Scientist: The target is 3-mercaptopyruvate sulfurtransferase from Chryseobacterium.

Target sequence: MTPIISAFDLKNLTENLVILDARAGKDAYHNYLIKHIKEARFIDLDKDLAEIGEDAAFGGRHPLPNIKKFGETISLLGISENSHIVVYDDKNGSNAASRTWWMLKSFGLKNVQVLDGGIQIAEKEGLKFSSGEETFQKSELLKTKNWLLPISSL

Starting minibinder: MISLDELFEDFLERLGFADSDDERKEIFRELVELIRENFGDDPHAEVLAEKASYAAENVSNGPPRTLREFLEIAEEYFERLEEEEEEEERRRR

In silico complex, binder last:
């Protein structure tokens, strides 16, 4: 699956679609409540920080969150193994959405795309928007393997 | 020593803040160097280095396609990881 999707193609998706609003920063959730792509669910990867260094191969400035905690986040967002996930932010997909894409792929989810042009282009292309919280059902906790990244010899 | 996933994560952030094609070109050139210096024995890493090298030489051929090219490189990386895991499972049988 190509990692980037246009707003035009997003408008035509219906099957198993999960849209994630990955806007970051202090005001991100407030801005989500004001306006987001219809049915988009808010994801806050900054809250998944804490489990630094526990999988020692992944130490660094932005370590991967604990795989168990990330799996719980995925379940809470109603994401299943067959979900078609589209992630957007407000920076033309280059920051938080791309980081979210990378983490979802690393978890083993296969059908993940970044929205080309972010929320700004989605609005220009006539996608529908909502305000407030969205309602959706949790999914069952996915069976997960270790992170899908290679343990490169170093 | 940096892992390959840390390398990709850092480069995603740097590409997101790049303001010019010259910066994007330099980022891809640095990615090529780091892949080859740290993972040069891995033929899958060399495929990624070749793709990054091509991207570095073609940054000016299209407006804001640098992120797309980087994500395509990362997608190829994940596909190869899956192939390796499948081969390892077959060997265990």
């Amino acid at each position: 699956m190509t990692p980037i999707i246009s707003a035009f193609d997003l408008k035509n998706l219906t099957e198993n679609l999960v849209i994630l609003d990955a806007r970051a920063g202090k005001d991100a959730y407030h801005n989500y409540l004001i306006k987001h792509i219809k049915e988009a669910r808010f994801i806050d990867l900054d809250k998944d920080l804490a489990e630094i260094g526990e999988d020692a191969a992944f130490g660094g400035r932005h370590p991967l969150p604990n795989i168990k905690k990330f799996g719980e986040t995925i379940s809470l967002l109603g994401i299943s193994e067959n979900s078609h996930i589209v992630v957007y932010d407000d920076k033309n997909g280059s920051n938080a959405a791309s980081r979210t894409w990378w983490m979802l792929k690393s978890f083993g989810l296969k059908n993940v795309q970044v929205l080309d042009g972010g929320i700004q282009i989605a609005e220009k292309e006539g996608l529908k928007f909502s305000s407030g919280e969205e309602t959706f059902q949790k999914s069952e906790l996915l069976k997960t393997k270790n992170w899908l990244l290679p343990i490169s010899s170093l | 020593m940096i892992s390959l996933d840390e390398l990709f994560e850092d480069f995603l952030e740097r590409l997101g803040f790049a303001d010019s094609d010259d910066e994007r070109k330099e980022i891809f050139r640095e990615l090529v160097e780091l892949i080859r210096e740290n993972f040069g024995d891995d033929p899958h890493a060399e495929v990624l280095a070749e793709k990054a090298s091509y991207a570095a030489e073609n940054v000016s051929n299209g407006p804001p396609r640098t992120l797309r090219e980087f994500l395509e490189i990362a997608e190829e990386y994940f596909e190869r990881l899956e192939e390796e895991e499948e081969e390892e499972e077959r060997r265990r049988r």

All structures and outcomes here are computed predictions, not measurements.

The first mutant combines E75I and E89Y in helix 4. Glu75 lies against the target's Trp101 and forms a salt bridge with its Lys105; Glu89 has no lasting contact. Which should bind more tightly, mutant or starting design?

Colleague: The starting design is predicted to, so it remains the working design. The mutant cannot be placed reliably. Losing the salt bridge may be responsible, though both mutations could contribute.

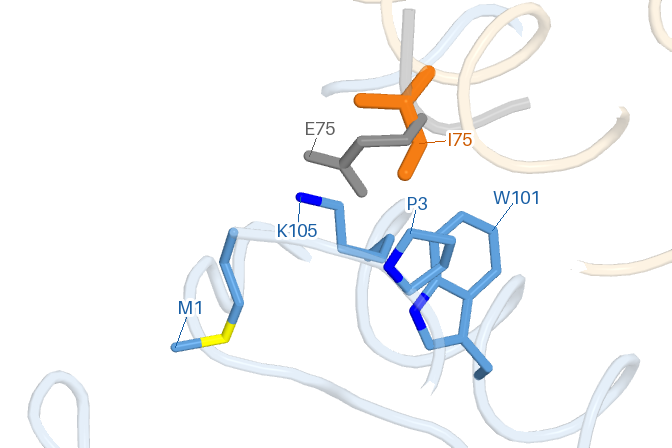
E75I near target Trp101 and Lys105, with the old side chain gray, the new one orange and target residues blue. Dashes in these pictures mark polar contacts in a single prediction; the text counts only contacts that most of the models share.

Scientist: What are D5F, E69Q and E85N likely to do together? Asp5 in helix 1 touches target Trp102 and Leu149. In helix 4, Glu69 has no steady partner and Glu85 grazes target Leu148.

Colleague: Likely enhance binding, so all three are kept. The binder shifts, and Phe5 meets target Pro63, Trp102 and Met103, while the other two gain nothing. A ring plausibly suits this nonpolar patch better than a carboxylate, but its effect isn't isolated.

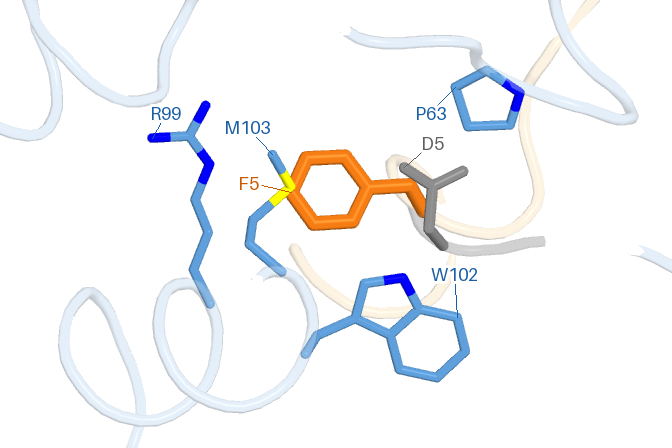
D5F near target Pro63, Trp102 and Met103, with the old binder overlaid on the new pose.

Scientist: Is M1G harmful or helpful? The binder's terminal Met1 brushes target Phe58.

Colleague: Neither, by prediction, so Met1 stays. Gly1 skims target Ile151, Ser152 and Leu154, and backbone hydrogen bonds form to target Pro150 and Ser152. Lost helix 4 packing may offset them.

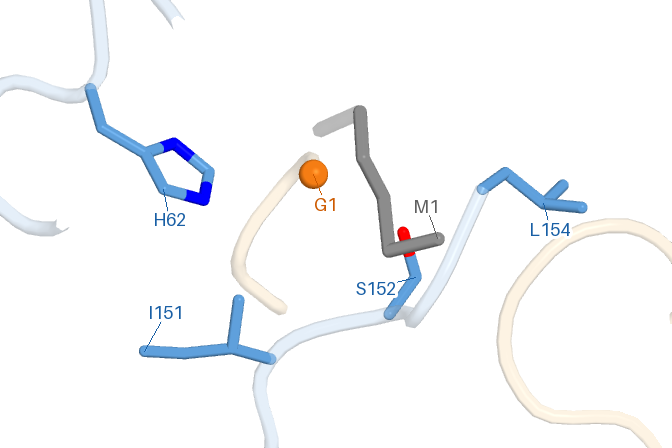
M1G near target Ile151, Ser152 and Leu154, with the old binder overlaid on the new pose.

Scientist: In helix 1, Leu4 grazes target Trp102, and Phe5 occupies that nonpolar patch. Which binds more tightly, the working design or L4W with F5D?

Colleague: They look equivalent in the predictions, and neither mutation is kept. In a shifted pose, Trp4 rests on target Leu149, while Asp5 hardly reaches Trp102. The tryptophan may compensate for the lost phenylalanine.

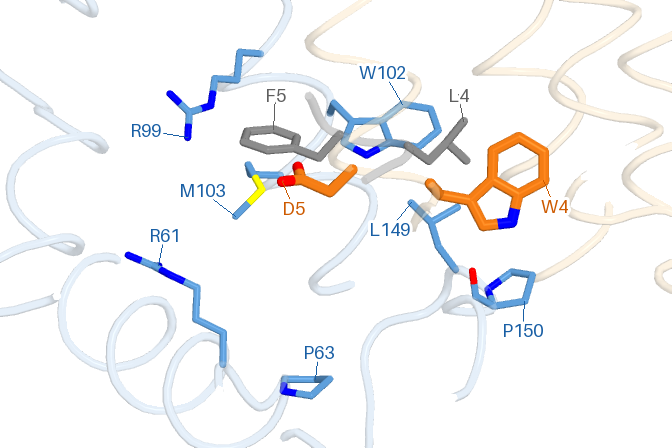
L4W and F5D near target Pro63, Trp102, Met103 and Leu149.

Scientist: What's E72W likely to do? Glu72 in helix 4 sits against target Pro3.

Colleague: Likely nothing, so Glu72 stays. Trp72 covers target Thr2 and Pro3, and the binder moves, gaining contacts near its N-terminus but losing some along helix 4. These may cancel out.

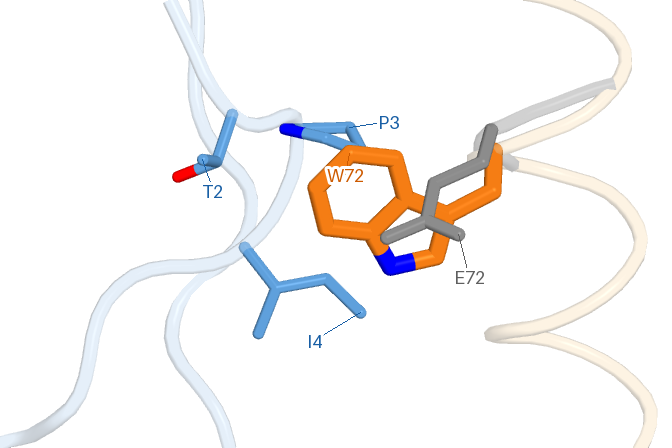
E72W beside target Thr2, Pro3 and Ile4.

Scientist: Ala74 in helix 4 faces target Trp101 and Trp102. Is A74K harmful or helpful?

Colleague: Very harmful, by prediction, and it is dropped. No dependable pose emerges. Burying a charge against those tryptophans is probably costly.

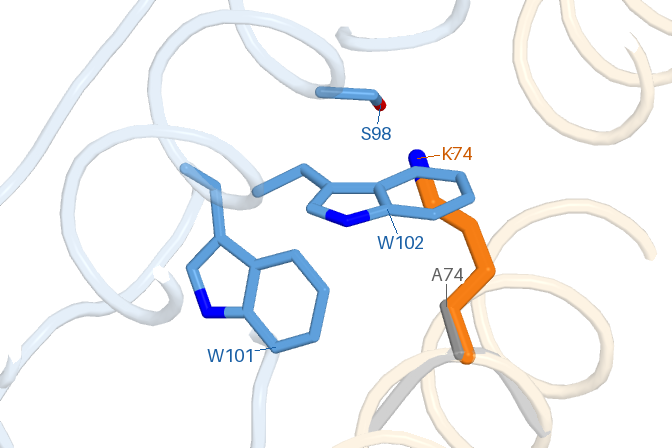
A74K near target Ser98, Trp101 and Trp102.

Scientist: Pro64, early in helix 4, has no stable target contact. Compare P64R with the working design: which binds more tightly?

Colleague: P64R is expected to, and is carried forward. The pose adjusts, with Arg64 lying against target Asn92 and forming a salt bridge to Asp116. Its long, positive side chain seems well suited to reaching that acid.

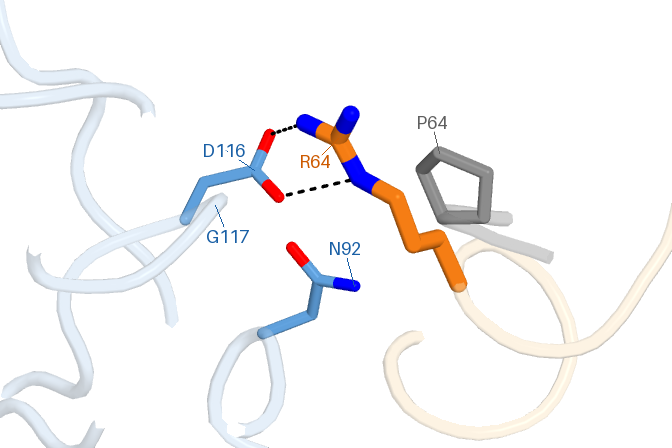
P64R near target Asn92, Asp116 and Gly117.

Scientist: What about F39W with E72D? The binder's loop residue Phe39 rests on target Ile151 and Ser152, and Glu72 on target Pro3.

Colleague: Likely no effect on binding, so neither is adopted. Trp39 loses steady contact, and Asp72 scarcely reaches Pro3. As the pose changes, binder Asn85 and Glu88 pick up target Ile151, perhaps compensating.

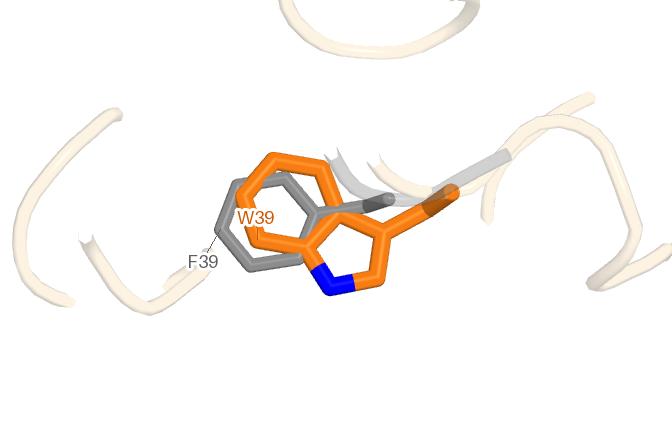
F39W, with the old binder overlaid on the new pose and no target residue close enough to draw.

Scientist: Is L4M harmful or helpful? Leu4 now touches target Leu149 and Pro150, with a hydrogen bond between its backbone and Pro150's.

Colleague: Helpful, the prediction suggests, and it is kept. Met4 preserves those interactions, while binder Glu6, Glu9 and Leu81 gain contacts with target Gly60, Trp102 and Leu149, respectively. Flexible, unbranched methionine may let the helices settle closer.

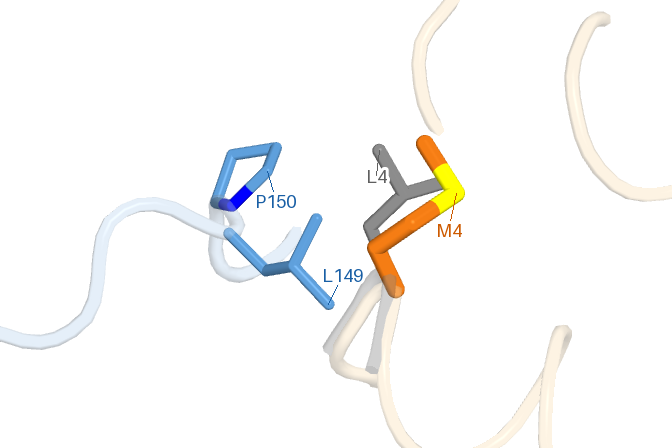
L4M beside target Leu149 and Pro150.

Scientist: Asp41, in a binder loop, just brushes target Ser153. Which binds more tightly, D41A or the working design?

Colleague: Neither is predicted to, so Asp41 stays. Ala41 has no lasting contact, and a few contacts elsewhere disappear. The position seems peripheral.

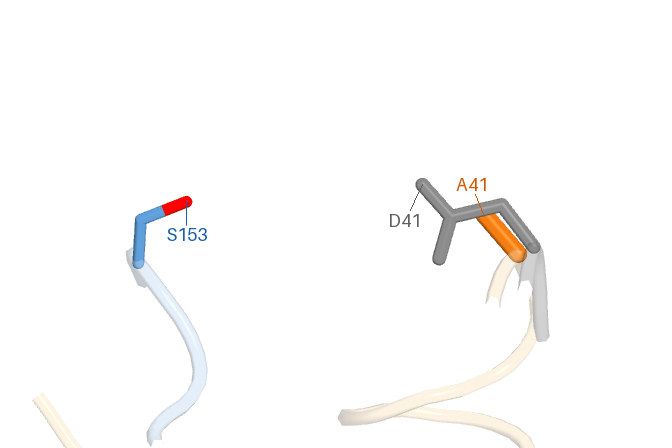
D41A near target Ser153.

Scientist: What's G16S likely to do? Gly16 in helix 1 skims target Gly93, Ser94 and Asn95.

Colleague: Likely enhance binding, and it joins the working design. Ser16 itself has no steady partner, but binder Leu12 gains target Ser94 and Trp102, and binder Met1 gains target Leu154. The benefit may be indirect, with serine making the helix less flexible.

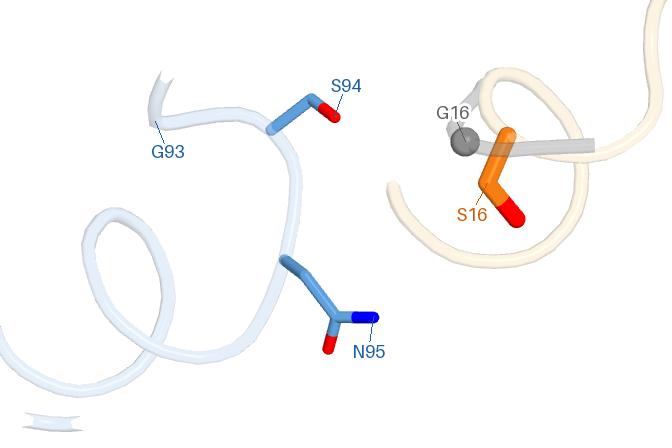
G16S near target Gly93, Ser94 and Asn95.

Scientist: Phe5 now touches target Trp102, Met103, Ser106, Trp147 and Leu149, and binder Phe70 in helix 4 also meets Trp102. Is F5M with F70Q harmful or helpful?

Colleague: Very harmful in the prediction, so both phenylalanines stay. Met5 still reaches target Leu64, Trp102, Met103 and Leu149, but Gln70 disengages. Removing aromatic packing around Trp102 probably hurts, though neither mutation can be blamed alone.

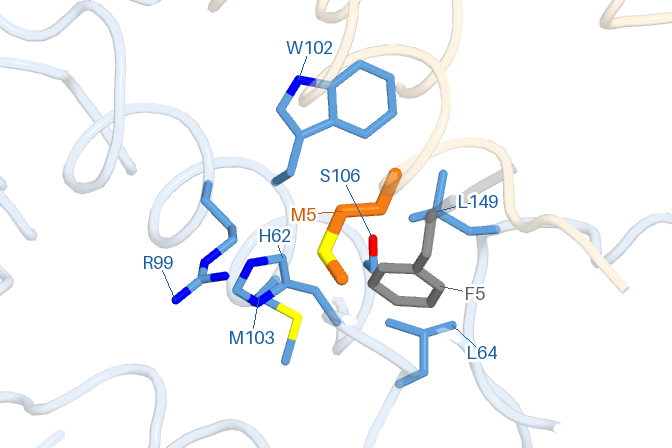
F5M near target Leu64, Trp102, Met103 and Leu149.

Scientist: Phe78 in helix 4 spans target Trp101, Trp102, Lys105, Ser106 and Leu149. Does F78L or the working design bind more tightly?

Colleague: The working design, as modelled, so Phe78 remains. Leu78 gains target Leu148 but loses Trp101, and binder Phe8 and Leu12 shed contacts too. The broad ring seems to fill this site better.

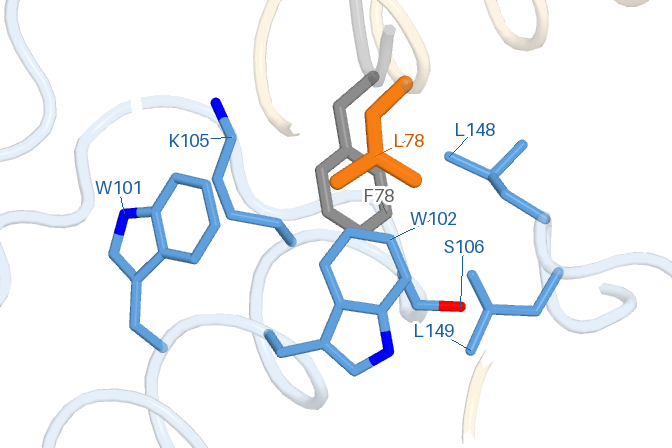
F78L among target Trp101, Trp102, Lys105 and Leu149.

Scientist: What's E9L likely to do? Glu9 in helix 1 forms a salt bridge with target Arg99 and touches Trp102.

Colleague: Likely diminish binding, so it is set aside. Leu9 touches both residues, but packing apparently cannot replace the charge pairing.

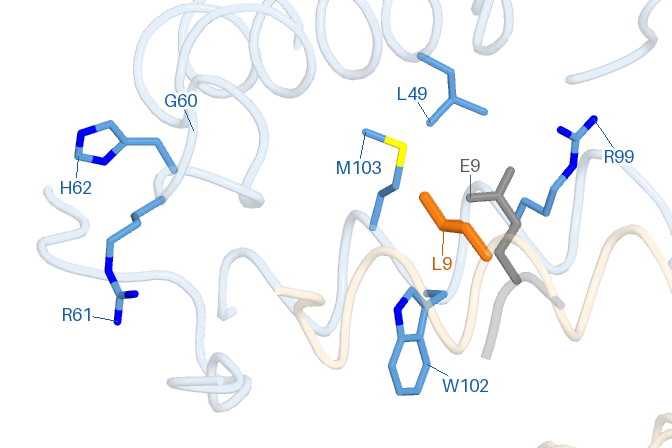
E9L near target Arg99 and Trp102.

Scientist: And E9S, replacing that same partner of Arg99: harmful or helpful?

Colleague: Predicted to be harmful, so Glu9 stays. Ser9 only grazes target Arg99. With both leucine and serine falling short, glutamate's charge and reach probably matter.

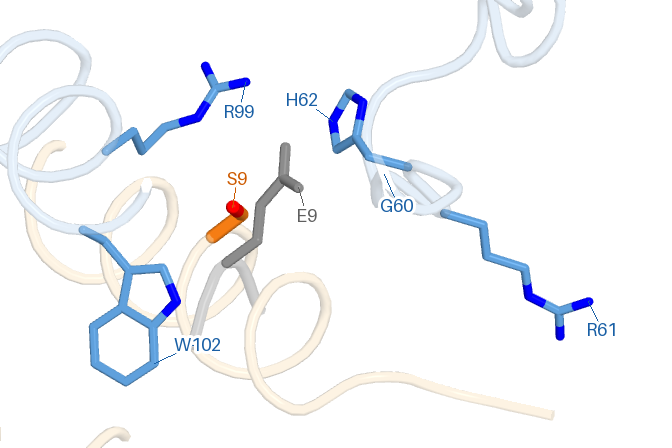
E9S near target Arg61, Arg99 and Trp102.

Scientist: Leu67 in helix 4 lies against target Ser94. Which binds more tightly, L67T or the working design?

Colleague: The working design, by a wide predicted margin, so Leu67 stays. Thr67 still touches Ser94, but binder Ile2 loses its hydrogen bonds to target Ser152. Local contacts don't explain the drop; threonine's poorer fit in helices might.

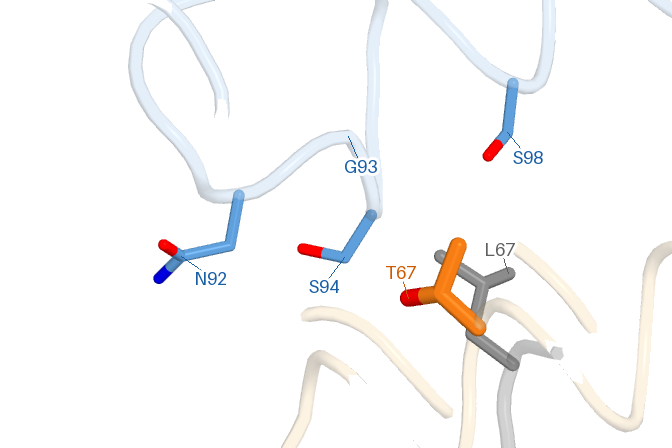
L67T near target Gly93, Ser94 and Ser98.

Scientist: What are Y54K and A74L likely to do together? Tyr54 in helix 3 has no stable contact, and Ala74 touches target Trp101.

Colleague: Likely enhance binding, and both are kept. Lys54 stays off the interface, while Leu74 rests on Trp101. Leucine may cover the ring better, though the two effects aren't separated. This suggests that A74K suffers from charge more than size.

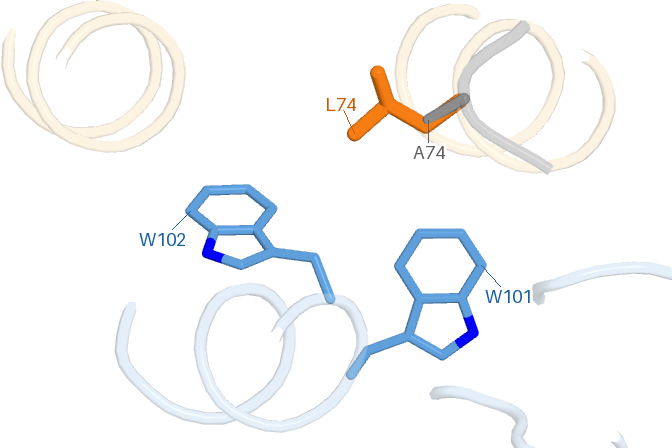
A74L beside target Trp101 and Trp102.

Scientist: Which design comes out best overall?

Colleague: The one carrying L4M, D5F, G16S, Y54K, P64R, E69Q, A74L and E85N. It is predicted to bind far better than the start, with a confidently modelled interface.

Final sequence: MISMFELFEDFLERLSFADSDDERKEIFRELVELIRENFGDDPHAEVLAEKASKAAENVSNGPRRTLRQFLEILEEYFERLEEENEEEERRRR

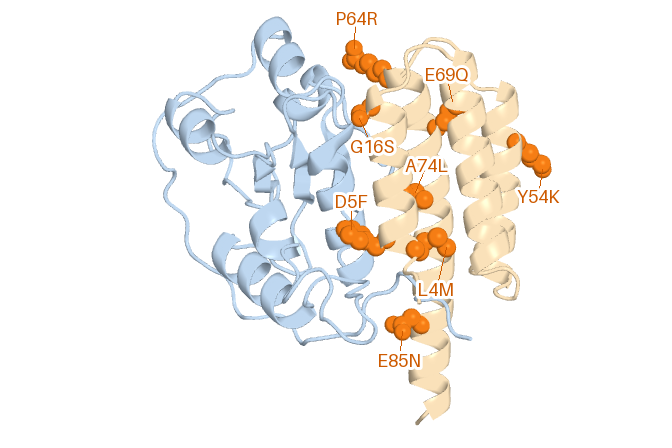
The final complex, with the target pale blue, the binder pale orange and mutated side chains as orange spheres.

Scientist: So what does this target want from a binder?

Colleague: The predictions favor hydrophobic cover over target Trp101, Trp102 and Leu149. The binder supplies it with phenylalanines at 5, 8, 70 and 78, methionine at 4, and leucines at 12, 71, 74 and 81. Nearby, leucine is favored at binder position 67, against target Ser94, and the binder's N-terminal backbone forms hydrogen bonds with target Pro150 and Ser152.

Around that core, they favor complementary charges: binder Arg64 and Arg68 for target Asp116, and binder Glu75 for target Lys105. Glutamate is also preferred at 9, although its bridge to target Arg99 is not evident in the final model.

They argue against lysine at 74, threonine at 67, shrinking Phe78, or removing the rings at 5 and 70 together. The changes at binder positions 1, 39, 41 and 72 make little predicted difference.